Client: The target is the bacterial protein YunG: MISSSEENIKEFQNILYKCWSINSSSKWTSNNPANGQCGVTSLVVNDFFGGDILKTKTLEGWHYYNRIEDNRFDFTDSQFLEKPMYLDILSNREEAFSDTNTEQYEYLRSRIKEYYSNM

The starting antibody Fv is: VH: QVQLVQSGAEVKKPGASVKVSCKASGYDVTDYFMNWMRQAPGQGLEWMGWIDFANGKTTYADKFQGRVTFTLDTSISTAYMELSRLRSDDTAVYYCARARKLLLIPTLRFEIWGQGTLVTVSS VL: DVVMTQSPLSLPVTLGQPASISCRSSQSLVDPLDLNLLHWYLQKPGQSPQLLIYLASFRASGVPDRFSGSGSGTDFTLKISRVEAEDVGVYYCMQSLQGSATFGQGTKLEIK

Consultant: All structures and outcomes here are computed predictions, untested by experiment.

Client: Numbering sequentially along each chain, heavy L104 in CDR-H3 touches target I2, N8, E11, F12 and F49, with a backbone hydrogen bond to E11. Does heavy L104->V make a weaker binder?

Consultant: Yes, a weaker one is predicted. Valine is shorter and branches nearer the backbone, but this mutant has no reliably modelled complex to show whether that matters.

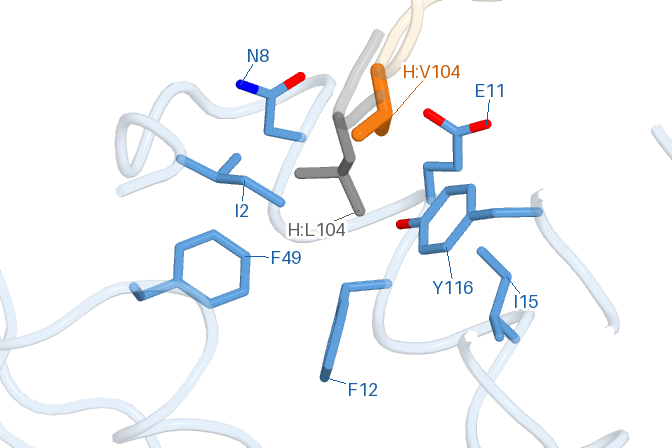
Heavy L104->V near target I2, N8, E11 and F12, with the old side chain gray, the new one orange and target residues blue. Only one of the repeated predictions is pictured each time, with dashes for its possible hydrogen bonds; a bond that most other predictions lack is treated as absent in the text.

Client: Heavy L103 touches target E7 and makes a backbone hydrogen bond to E11, while light L55 in CDR-L2 meets target S117. Is binding diminished in heavy L103->K/light L55->E?

Consultant: Yes, predicted binding is diminished, and the placement is uncertain. Charges may be costly where leucines lay against the target, but neither edit can be blamed alone.

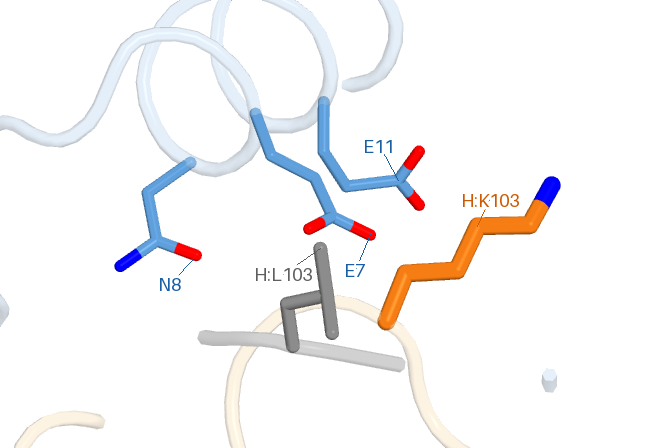
Heavy L103->K near target E7, N8 and E11.

Client: Heavy L102 in CDR-H3 rests against target Y116 and M119. Would heavy L102->V bind any differently from the parent sequence?

Consultant: Yes, more weakly, by prediction. No dependable arrangement emerges, so I can only suggest that valine fits those large side chains less well.

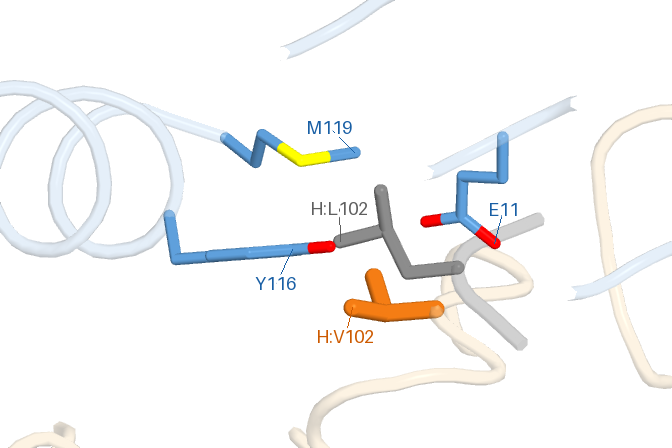
Heavy L102->V near target E11, Y116 and M119.

Client: Light L35 in CDR-L1 touches target K113. Can you tell me if light L35->M weakens binding?

Consultant: It is predicted to be equivalent, so the parent sequence stays. The flexible methionine reaches target Y116 as well as K113, with no evident benefit.

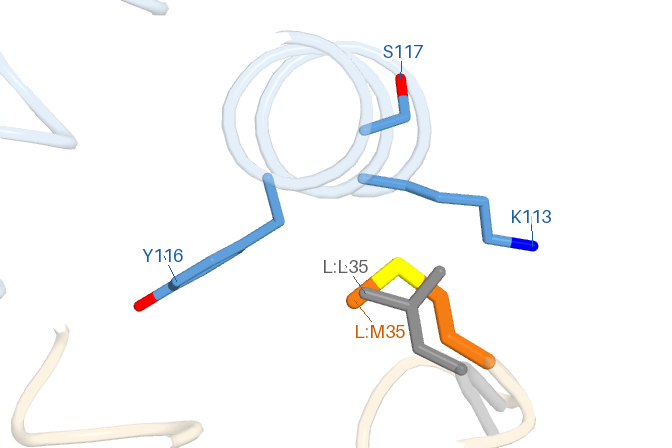
Light L35->M near target K113, Y116 and S117.

Client: Light F58 in CDR-L2 lies against target S117. Is binding diminished when it changes too, in light L35->M/light F58->K?

Consultant: No, predicted binding is enhanced, and both edits enter the parent sequence. Light M35 again touches target K113 and Y116, and light K58 keeps the contact with S117. Since methionine alone is neutral, the lysine appears to matter, perhaps in combination with it. A polar side chain may suit this site beside a serine better than an aromatic ring.

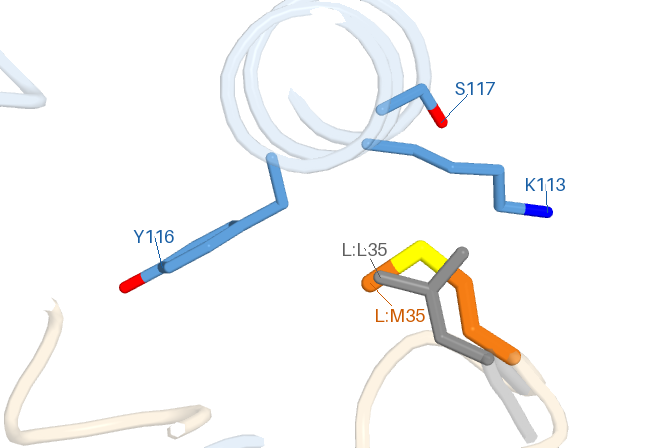
Light L35->M, one of the paired edits, near target K113, Y116 and S117.

Client: Heavy L103 now lies along target E7 and E11. Would heavy L103->T bind any differently?

Consultant: Yes, it is expected to bind more weakly. Threonine keeps the E7 contact and backbone bond, and adds hydrogen bonds to target N8 and E11. However, heavy K57 loses its salt bridge to target E7, and heavy I105 and light P32 leave target F48, the proline meeting target I2 instead. The new bonds apparently fail to repay those losses.

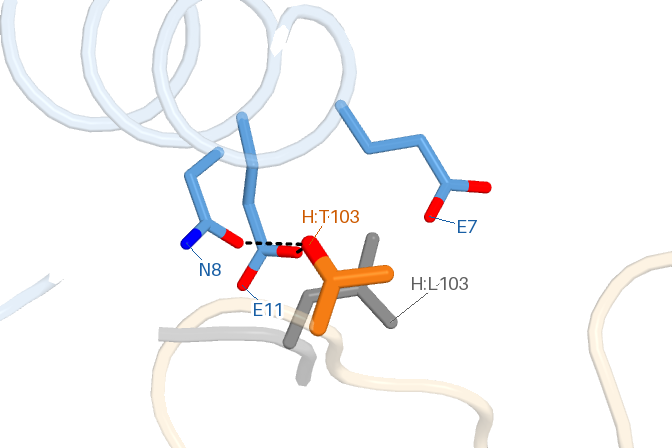
Heavy L103->T near target E7, N8 and E11.

Client: Heavy L104 sits by target I2, F12 and F49, and heavy R109 hydrogen-bonds to the backbone of target S117 and M119. Does heavy L104->F/heavy R109->I make a weaker binder?

Consultant: Yes, far weaker in the prediction, with no trustworthy placement. The ring may crowd its site, and isoleucine cannot make arginine's side-chain hydrogen bonds, but the effects cannot be separated.

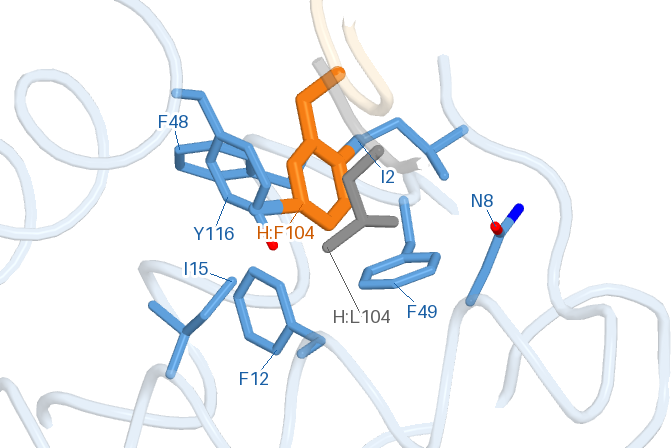
Heavy L104->F near target I2, F12, F48 and F49.

Client: Heavy L102 touches target Y116 and M119, and light D34 in CDR-L1 forms a salt bridge with target R109. Is binding diminished in heavy L102->I/light D34->N?

Consultant: Yes, computed binding is diminished. Isoleucine keeps both partners. Asparagine gives up the salt bridge and has a backbone hydrogen bond to target K113, while light M35 loses target Y116. The missing charge is a plausible cause, though isoleucine's shape may contribute.

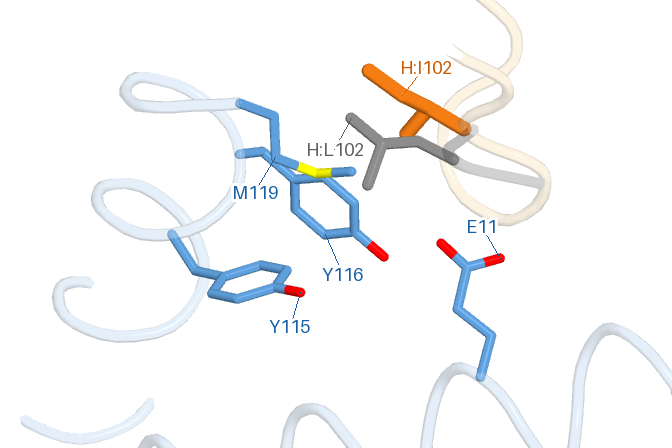
Heavy L102->I near target Y115, Y116 and M119.

Client: Heavy L104 still touches target I2, N8, E11, F12 and F49. Would heavy L104->V bind any differently from the present parent sequence?

Consultant: Yes, far more weakly, as modelled. The complex is too uncertain for contacts to explain why.

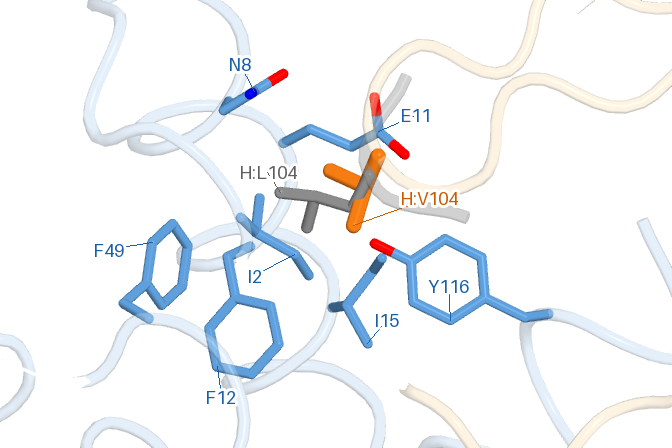
Heavy L104->V near target I2, N8, E11, F12 and F49.

Client: Heavy K101 in CDR-H3 only grazes target E11. I wonder if heavy K101->R makes a weaker binder.

Consultant: A stronger one is predicted, in fact, and the edit joins the parent sequence. Arginine forms a salt bridge with target E7, which also gains a hydrogen bond from heavy N55. Its longer reach and broad charged group probably help it engage that glutamate.

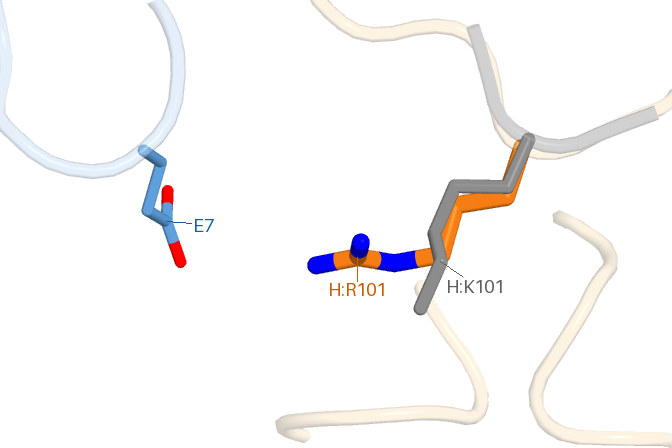
Heavy K101->R near target E7.

Client: Its neighbour, heavy R100, leans on target M119. Is binding diminished in heavy R100->W?

Consultant: Yes, the prediction has it diminished. Tryptophan still touches target M119, and heavy R109 gains contact there too, so the contacts do not explain the decline.

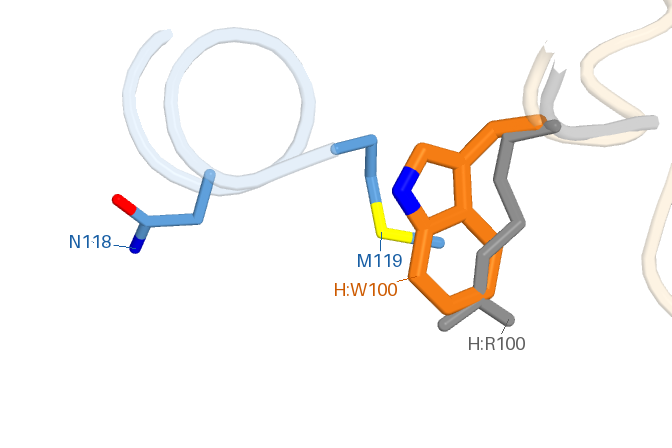
Heavy R100->W near target N118 and M119.

Client: Light L55 touches target S117. Would light L55->F bind any differently?

Consultant: Yes, it is predicted to bind far more weakly. The ring keeps the S117 contact, but heavy N55 loses its bond to target E7, and heavy L103 loses both its contact and its backbone bond with target E11. The added bulk may shift the antibody enough to loosen the heavy chain's hold.

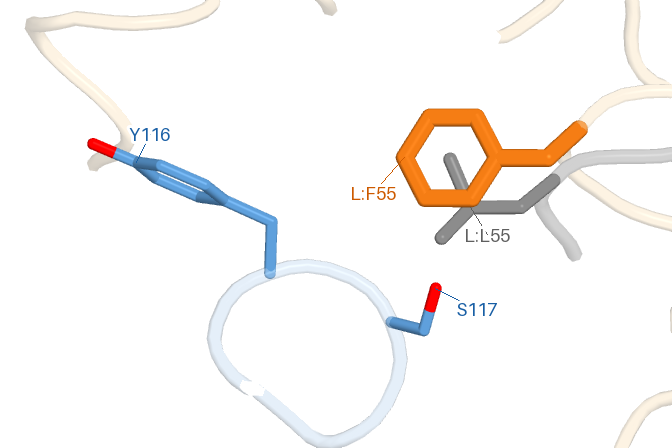
Light L55->F near target Y116 and S117.

Client: Heavy L104 retains its contacts with target I2, N8, E11, F12 and F49. Does heavy L104->V weaken this parent sequence?

Consultant: No, predicted binding is far stronger, and the edit is carried forward. Valine touches target F48 in place of F49 and keeps the other partners and the backbone bond to E11, although heavy N55 loses its bond to target E7.

Only heavy K101->R distinguishes this mutant from the previous valine mutant. Perhaps the added salt bridge holds the loop where a smaller side chain can settle well. The same edit can thus hurt or help, depending on its neighbours.

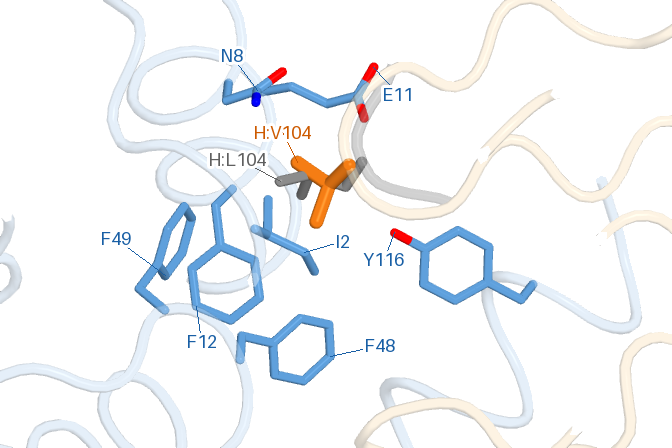
Heavy L104->V near target I2, E11, F12, F48 and F49.

Client: Light P32 touches target F48 and has a backbone hydrogen bond to target R109, the salt-bridge partner of light D34. Is binding diminished in light P32->L/light D34->Y?

Consultant: Yes, greatly diminished by prediction, and no binding geometry is convincing. Losing proline's rigidity, aspartate's charge or both could unsettle CDR-L1.

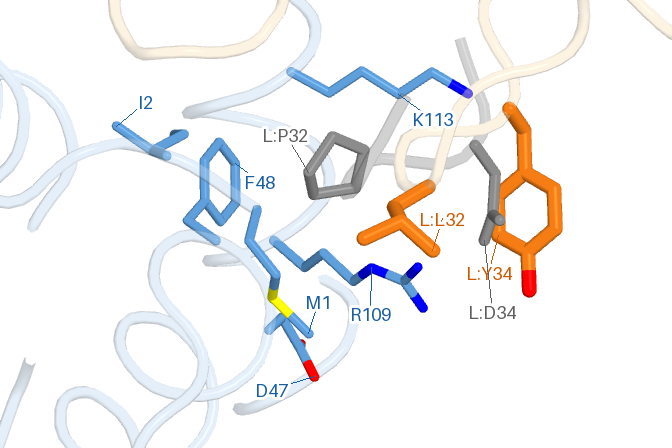
Light P32->L/light D34->Y near target D47, F48, R109 and K113.

Client: Heavy I105 in CDR-H3 contacts target F48 and Y116. Would heavy I105->F bind any differently?

Consultant: No, essentially no differently as modelled, so the parent sequence stays. Phenylalanine keeps both partners and adds target I2. Gains elsewhere, including heavy N55 bonding to target E7, seem to offset losses such as heavy V104 leaving target F48.

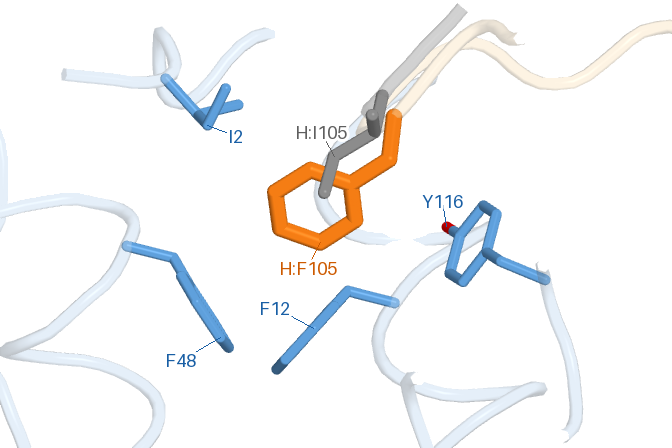
Heavy I105->F near target I2, F12, F48 and Y116.

Client: Heavy L102 still meets target Y116 and M119. Does heavy L102->F make a weaker binder?

Consultant: Yes, a weaker one is expected. The ring touches target Y115 and Y116 but leaves M119. Heavy R109 now lies against target M119 but loses its hydrogen bond to that backbone, gaining bonds at target Y116 and N118. Leucine's shape probably suits this spot better.

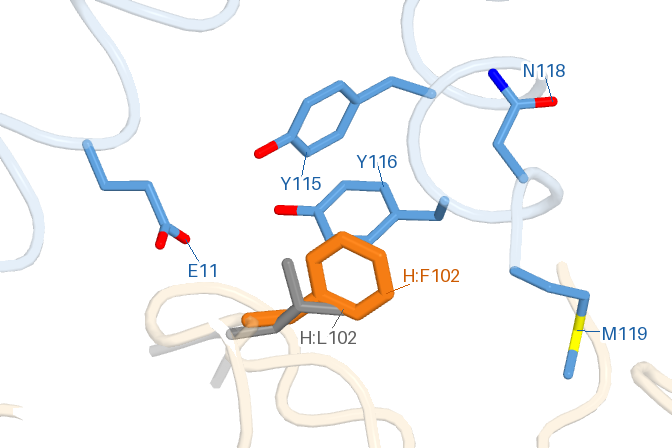
Heavy L102->F near target Y115, Y116, N118 and M119.

Client: Which design ranks best overall?

Consultant: The one carrying heavy K101->R/heavy L104->V/light L35->M/light F58->K. It has a confidently modelled interface and is predicted to bind far better than the start.

Its sequence is: VH: QVQLVQSGAEVKKPGASVKVSCKASGYDVTDYFMNWMRQAPGQGLEWMGWIDFANGKTTYADKFQGRVTFTLDTSISTAYMELSRLRSDDTAVYYCARARRLLVIPTLRFEIWGQGTLVTVSS VL: DVVMTQSPLSLPVTLGQPASISCRSSQSLVDPLDMNLLHWYLQKPGQSPQLLIYLASKRASGVPDRFSGSGSGTDFTLKISRVEAEDVGVYYCMQSLQGSATFGQGTKLEIK

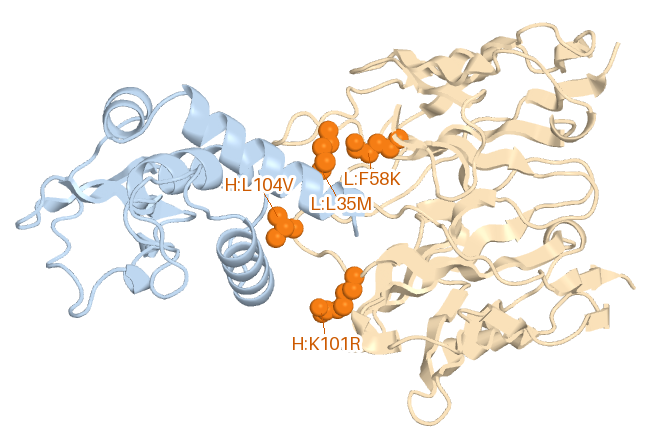
The whole final complex, with the target pale blue, the binder pale orange and side chains that differ from the start as orange spheres.

Client: What does this target want from a binder?

Consultant: The predictions favor a hydrophobic CDR-H3 tip supported by salt bridges. Heavy K57 and R101 pair with target E7, while heavy L103 and V104 make backbone hydrogen bonds to E11 on the same helix. Valine is favored at heavy 104, against target I2, F12 and F48, but only with heavy R101 present. Leucine is preferred at heavy 102 and 103, whereas heavy 105 accepts isoleucine or phenylalanine.

On the light chain, P32 and L33 cover target F48, L33 and M35 meet target K113 and Y116, and acidic D34 pairs with target R109. Light Y54, L55 and K58 gather around target S117, while the arginines at heavy 100 and 109 hold the target's C-terminal end.

The predictions disfavor aromatic replacements at heavy 100, heavy 102 and light 55, and, less certainly, the paired edits that remove the charge of light D34 or heavy R109. They give little reason to add contacts at the expense of existing ones.